Client: My target is the glycine cleavage system H protein: MSEVLDNLRYSEEHEWAQQGEGQIVRVGITDHAQHLLGDIVFVEFPEIGTAVSAGDSVGSIESVKTVSELYSPISGTVTRVNEALEDSPELLNGQPYGEGWIYEVEIEGDYASATAGLLDAAAYRELVGE

My starting minibinder is: SRLEELERIIRELQEIRQVIAQALLDTQQRLREAKARQEASGGRDEEVNREIERLERILDRLVDEYRAVMRVLRAAQSEYERLFRRIFGINQ

In silico complex, binder last:
Amino acid sequence: MSEVLDNLRYSEEHEWAQQGEGQIVRVGITDHAQHLLGDIVFVEFPEIGTAVSAGDSVGSIESVKTVSELYSPISGTVTRVNEALEDSPELLNGQPYGEGWIYEVEIEGDYASATAGLLDAAAYRELVGE
Amino acid sequence: SRLEELERIIRELQEIRQVIAQALLDTQQRLREAKARQEASGGRDEEVNREIERLERILDRLVDEYRAVMRVLRAAQSEYERLFRRIFGINQ
């Protein structure tokens, strides 16, 4: 049974958005997604400085079982990537909401507006059938 | 047909990808185990240190091979999608 955190916003593509300091939003994959993927061996990050729109394919998560594209849940500019995943991609399996974060985006406007199209935790739990 | 040929090529590349991905996983697991032994020895076990260096070189090579296969696989998938759309008019 997959863990879903109450304070995050979620896409239908199984990515989460977390409000960070100021205009920063942190992005990762859900516990449900890492279960579906299995053992993750490689991450293709978005390029720092790239402007992205919500729904854009910005990178990929590569597991032994399959390849899944990363679709940005929000619009903004990529400002940081989690370089720890280069050496330790298994952090996505073990700590998808913690050390397994993938990238950060600087948004324009406030977090509530930027994530208005995303699911809250209750809606996401319903989507994944838990 | 051209679509059938692309389907076969994509399937073969996906099989190759999976073999490399399994090798990546196996190498990453061995590297983690070796680093745990290195820490337990305070970095003083020269045999463990040499094994880590060897595993890191293997891992670098596997990453290069994985990326190369993925470039070709993605190109084949993209060509398949363009041809499929042209033939059947599905998606713009």

How does it sit?

Consultant: It uses two helices. On helix 1, A21, L24 and L25 cover the target's V41 and V64, R17 hydrogen-bonds to the target backbone at S63 and V64, and R32 pairs with target E90. Helix 2 faces the target's F42 and E62. Every structure and effect here comes from computational prediction, with nothing measured in a lab.

Client: I'm planning Q18R/L24F/V63I/R74Y. Q18 touches target V64, L24 touches target V41, V63 grazes target F42, and R74 pairs with target E62. What happens to binding?

Consultant: Predicted binding falls sharply, leaving no reliable pose. Losing the salt bridge or crowding target V41 could be responsible, but the mutations can't be separated.

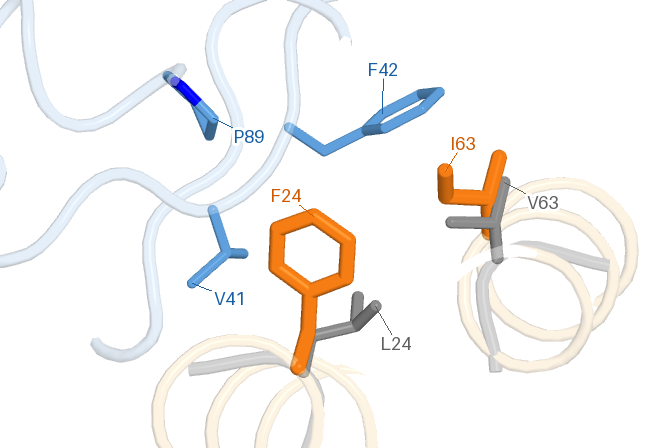
L24F and V63I overlaid on the parent's pose near target V41, F42 and P89, with old side chains gray, new ones orange and target residues blue. The close-ups each come from a single predicted structure, whose polar contacts are dashed; the text counts only contacts that most of the models share.

Client: What should I expect from A21D/L24A/R67E? Those residues rest on the target's V64, V41 and F42, respectively.

Consultant: Binding is predicted to be much weaker, with no convincing placement. Adding two acids against an already acidic target, one of them facing a valine, is plausibly costly.

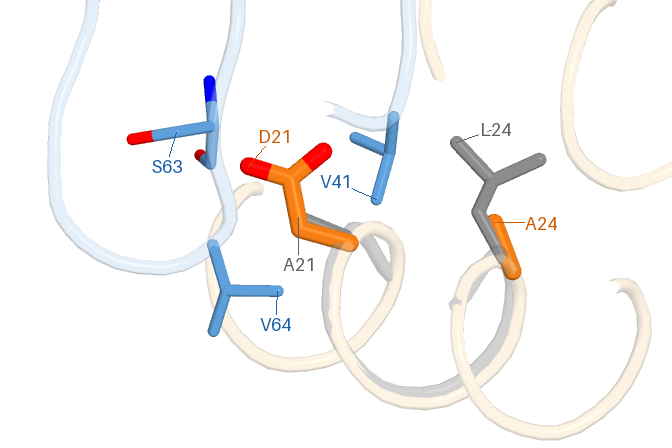
A21D and L24A overlaid on the parent's pose near target V41, S63 and V64.

Client: R32 and R74 pair with target E90 and E62, and R67 lies on target F42. Does R32K/R67Y/R74L make the binder less effective?

Consultant: Yes, far less in the prediction, and its position becomes uncertain. Two positive charges disappear, which may weaken attraction to this acidic surface.

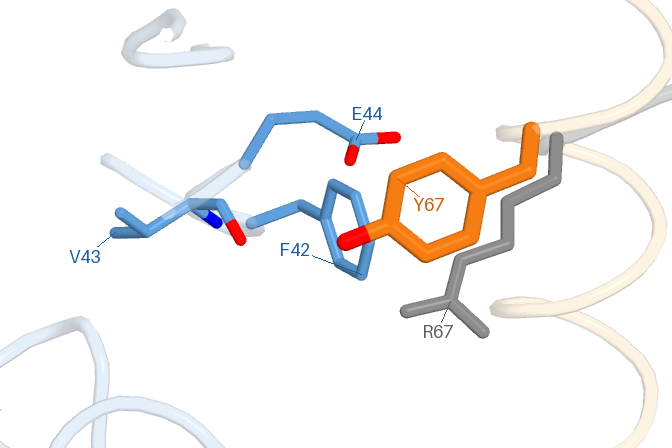
R67Y overlaid on the parent's pose near target F42, V43 and E44.

Client: Suppose I introduce Q22K/L24A/L25Y/Q28E. Q22 grazes target V64, L24 and Q28 contact target V41, and L25 spans target D39, V41 and V64.

Consultant: Predicted binding stays about level, so the parent sequence is kept. The binder sits differently, though: A24 meets target V64, Y25 meets target K65, and E28 touches both. This says little about how these mutations suit the original pose.

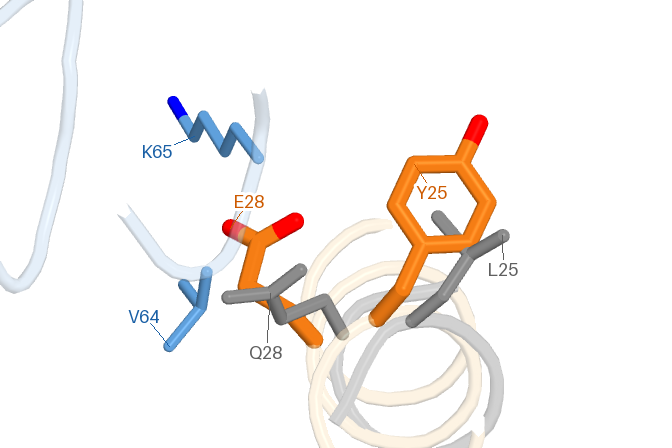
Q28E and L25Y near target V64 and K65, with the old binder overlaid on the new pose.

Client: What is the outlook for Q22M/L24I/L25Y/M70F? Besides those helix 1 contacts, it changes M70, which brushes target E62 and V67.

Consultant: The prediction is diminished binding. I24 and Y25 keep their predecessors' partners, and F70 rests on target V67. R74 trades target E62 for E69, while R67 pairs with target E44. The contacts don't clearly explain the decline.

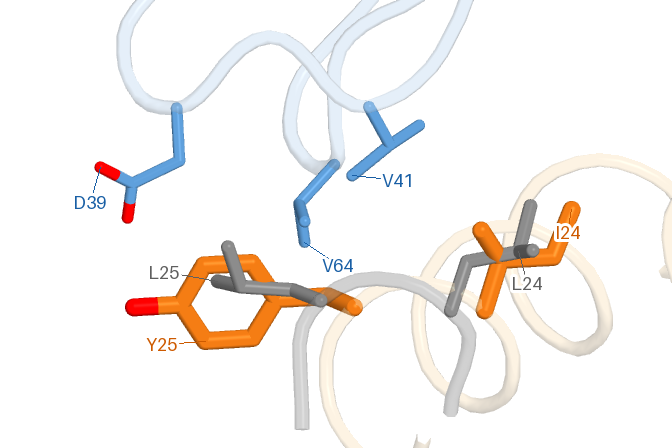
L25Y and L24I beside target D39, V41 and V64.

Client: Does L24F alone, replacing the leucine on target V41, weaken the binder?

Consultant: Yes, predicted binding drops steeply, without a dependable pose. The larger, rigid ring may not fit among this parent's side chains.

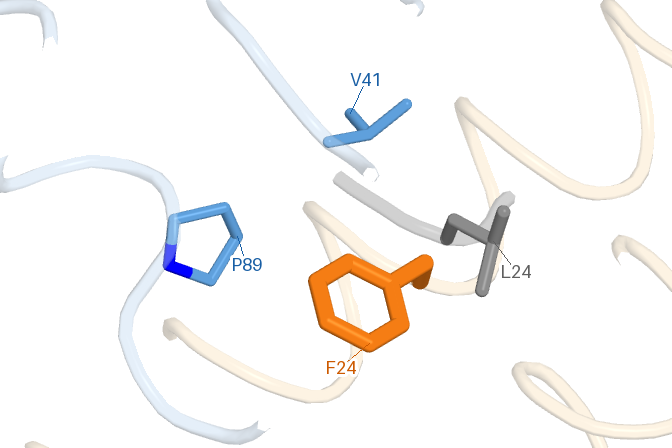
L24F beside target V41 and P89.

Client: I'm considering L24F/Q29R/Y66N. L24 touches target V41, Q29 has no steady partner, and Y66 lies on target F42 and hydrogen-bonds to target E62. What happens?

Consultant: Predicted binding increases, and this becomes the parent sequence. F24 reaches target V41, F42 and P89, N66 keeps both partners, and R29 stays free. I20 now meets target F42, and R17 pairs with target E62. Q28 swaps its bond to the target's V41 backbone for one to E90, which R32 releases. Since L24F alone is unfavorable, its companions matter; perhaps the smaller N66 makes room around target F42.

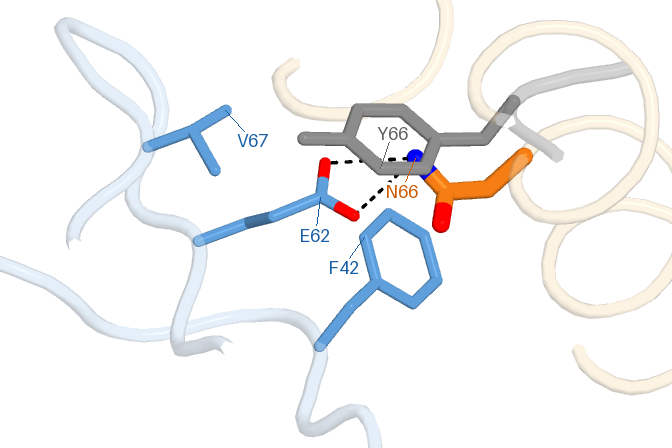
Y66N beside target F42, E62 and V67.

Client: What do you expect from L62E? That leucine only skims target F42.

Consultant: Binding is expected to weaken. The glutamate skims it too, so contacts explain little. Extra negative charge, or poorer packing between the binder's helices, may be the cost.

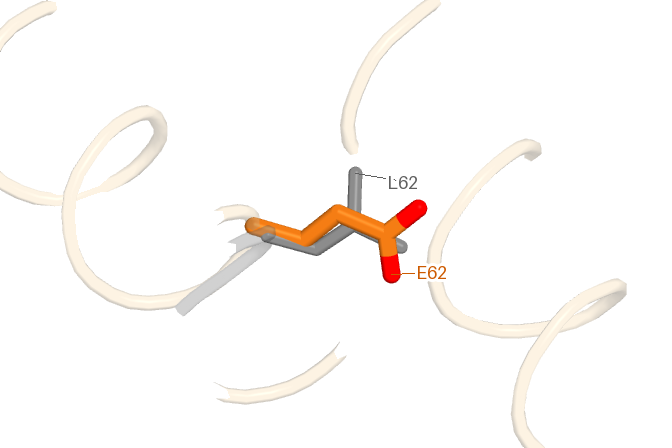
L62E, with no target residue close enough to draw.

Client: Is Q28R/L62Y/R67Y/R74Y less effective? Q28 bonds to target E90, L62 skims target F42, R67 is now free, and R74 engages target E44 and S60.

Consultant: Yes, much less by prediction, with no trustworthy pose. Three tyrosines add bulk to helix 2 and displace two arginines, either of which might hurt.

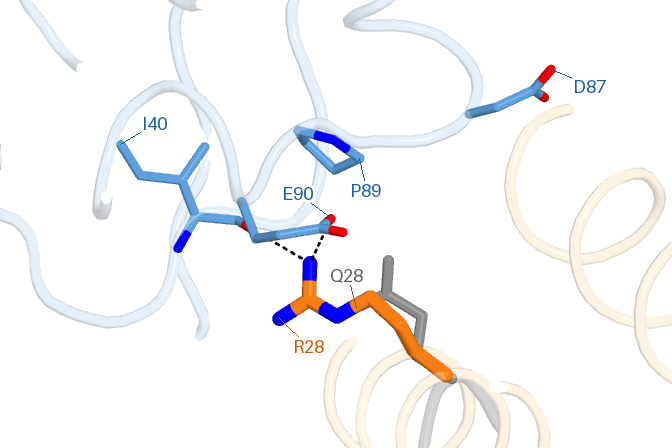
Q28R near target I40, D87, P89 and E90.

Client: Say I make I20L/Q22W/L62H. I20 sits on target F42, L62 skims it, and Q22 grazes target V64.

Consultant: Predicted binding decreases greatly, and no clear pose emerges. Reshaping two side chains near target F42 could spoil the fit, though the bulky tryptophan is also a suspect.

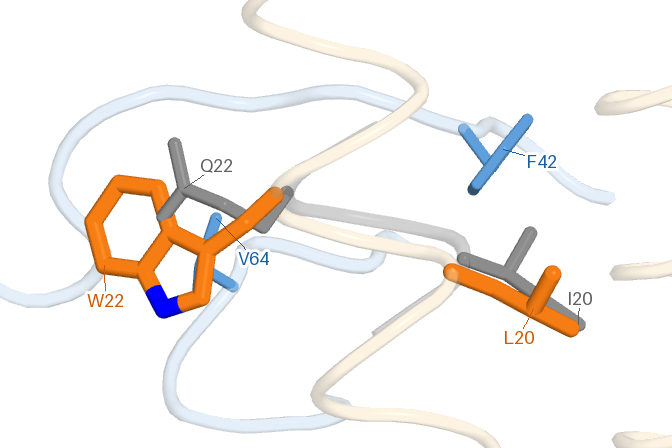
Q22W and I20L overlaid on the parent's pose near target F42 and V64.

Client: What is the likely result of R17L/V63I/N66D? R17 holds the target's E62, V67 and backbone, V63 and N66 touch target F42, and N66 bonds to target E62.

Consultant: Modelled binding is far weaker, with the placement unresolved. Leucine cannot make arginine's side-chain hydrogen bonds, and D66 would likely repel target E62.

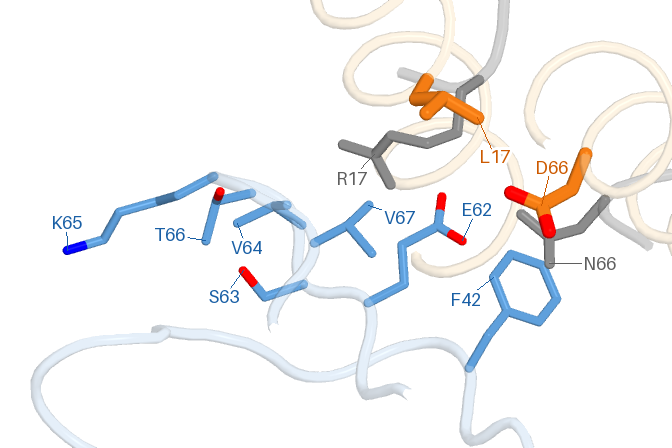
R17L and N66D near target F42, E62, S63, V64 and V67.

Client: Does V48T/L59M/V63R/A68E reduce effectiveness? Of these, only V63 steadily touches the target, at F42.

Consultant: No, it is predicted to be more effective, and all four mutations enter the parent sequence. R63 still lies on target F42, but adds a salt bridge to target D87 and a hydrogen bond to the target's E86 backbone. Arginine's long stem and charged tip suit that arrangement. The others make no steady target contact, so R63 is the likeliest contributor, though it isn't isolated.

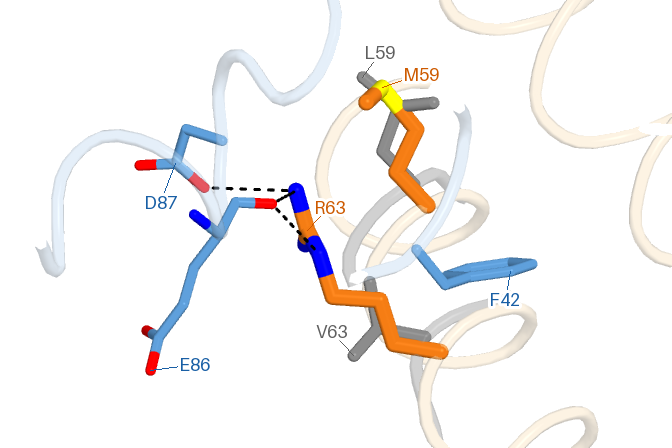
V63R and L59M with target F42, E86 and D87.

Client: What happens with R17Q/I20Y/L25V/Q28G? R17 grips the target's E62 and backbone, I20 touches target F42, L25 covers target V41 and V64, and Q28 bonds to target E90.

Consultant: Predicted binding falls a long way, and the pose is uncertain. The variant removes a charge, shortens a hydrophobic contact and puts glycine in a helix; any could contribute.

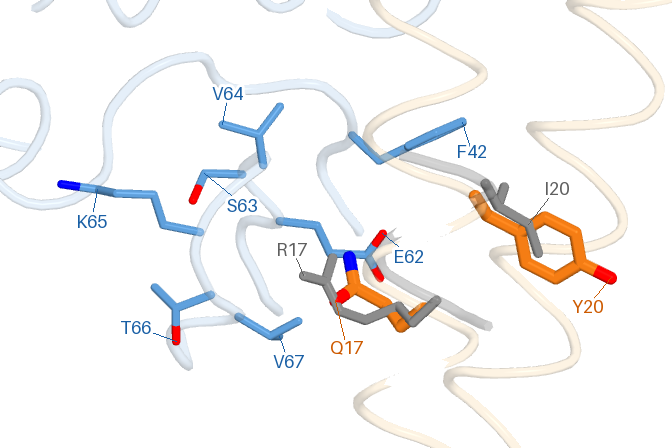
R17Q and I20Y near target F42, E62, S63, V64 and V67.

Client: And the forecast for R17Y/L25H/Q28H/N66R? It changes those same R17, L25 and Q28 contacts, plus N66's with target F42 and E62.

Consultant: Greatly diminished binding is predicted, without a credible pose. An arginine at 66 apparently cannot make up for the other changes, and may itself be too large there.

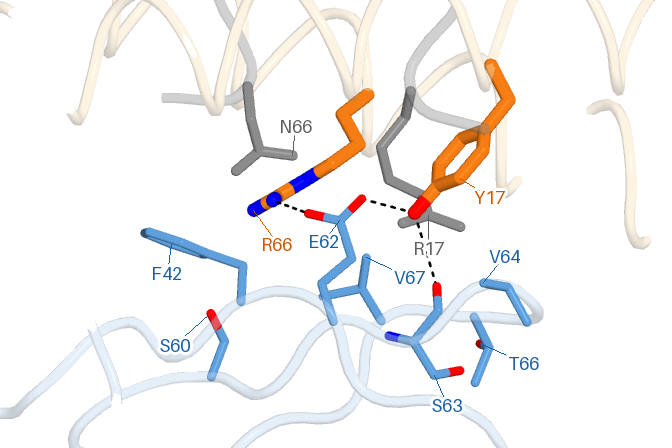
R17Y and N66R near target F42, S60, E62, S63 and V64.

Client: Is Q18M/Q22M/F24N/R63Q a poorer binder? Both glutamines graze target V64, F24 covers target V41 and F42, and R63 reaches target F42, E86 and D87.

Consultant: Yes, far poorer in the prediction. The methionines only graze target V64. N24 keeps its neighbors but offers them a small polar group, while Q63 retains the backbone bond and loses the salt bridge to target D87. Q28 also leaves target E90 for V41 and P89. Lost hydrophobic cover and charge pairing probably matter most.

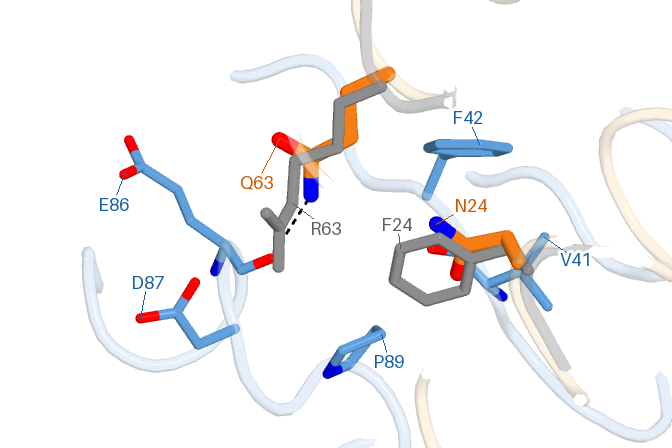
R63Q and F24N beside target V41, F42, E86, D87 and P89.

Client: I'm planning L25D, where the leucine spans target D39, V41 and V64. How does binding respond?

Consultant: Predicted binding drops heavily, with no settled pose. Aspartate would put a charge against two valines and beside another acid, likely making both packing and electrostatics worse.

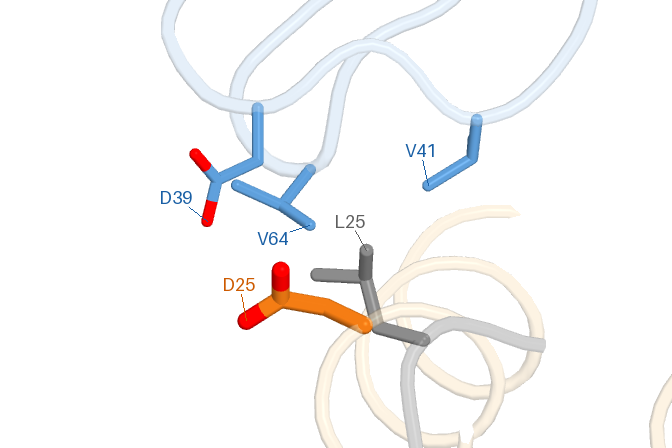
L25D beside target D39, V41 and V64.

Client: What is expected of I20L/Q22M/R74N? I20 touches target F42, Q22 grazes target V64, and R74 engages target E44, E69 and S60.

Consultant: Reduced binding is expected. M22 settles on target V64, but L20 draws back from target F42 and N74 has no steady partner. Binder D60 also approaches target D87, a like charge. The lost salt bridges plausibly contribute.

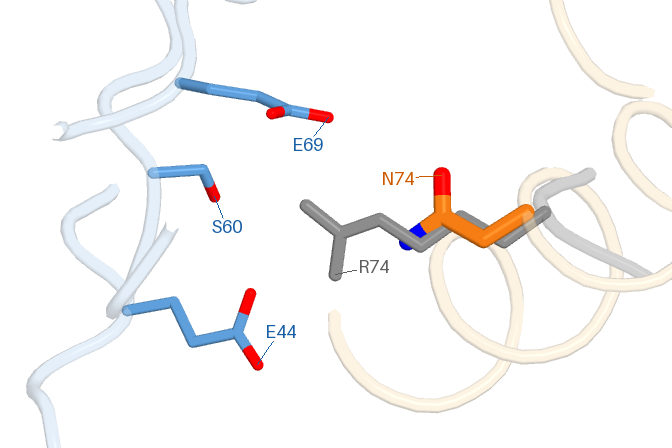
R74N near target E44, S60 and E69.

Client: Does Q28L, replacing the glutamine bonded to target E90, make the binder less effective?

Consultant: No, more effective by prediction, so it is carried forward. L28 rests on target P89, and R29 gains a salt bridge with target D39. Covering proline's nonpolar ring may be worth more than an exposed hydrogen bond, for which water competes.

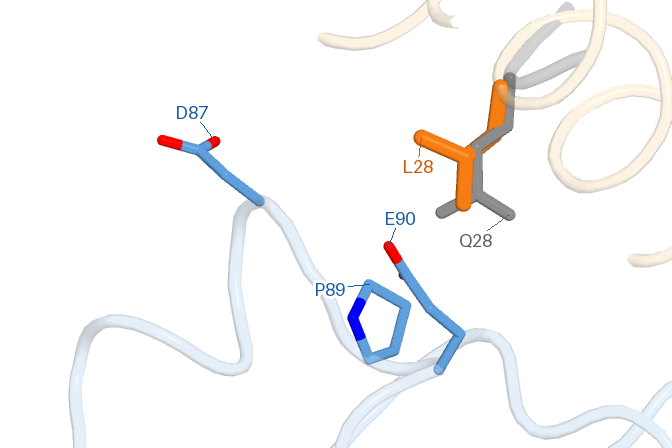
Q28L beside target D87, P89 and E90.

Client: Which design is best overall?

Consultant: That one, with a confidently modelled interface and far better predicted binding than the start. It carries L24F/Q28L/Q29R/V48T/L59M/V63R/Y66N/A68E: SRLEELERIIRELQEIRQVIAQAFLDTLRRLREAKARQEASGGRDEETNREIERLERIMDRLRDENREVMRVLRAAQSEYERLFRRIFGINQ

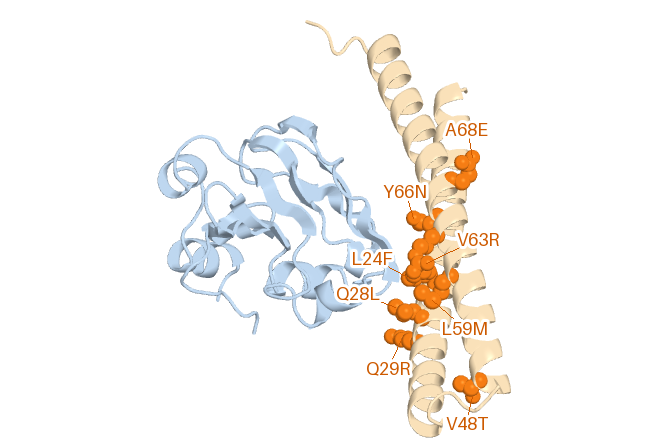
The final complex, target pale blue and binder pale orange, with side chains that differ from the start as orange spheres.

Client: So what does this target want?

Consultant: The predictions favor a nonpolar center ringed by positive charge. The binder's I20, A21, F24 and L25 cover the target's V41, F42 and V64, and L28 covers target P89. Phenylalanine at 24 depends on context: it is favored together with R29 and the compact N66, which bonds to target E62.

Around that center, the favored design uses arginines: R17 for the target's E62 and nearby backbone, R29 for target D39, R32 for target E90, R63 for target D87, and R74 for target E44. Most evidence for them comes from contacts and combined mutations, so their individual worth is uncertain.

The predictions most clearly disfavor acids at binder positions 25 and 62, and F24 introduced alone. Variants that replace R17 or R74 also consistently fare worse, though always alongside other changes.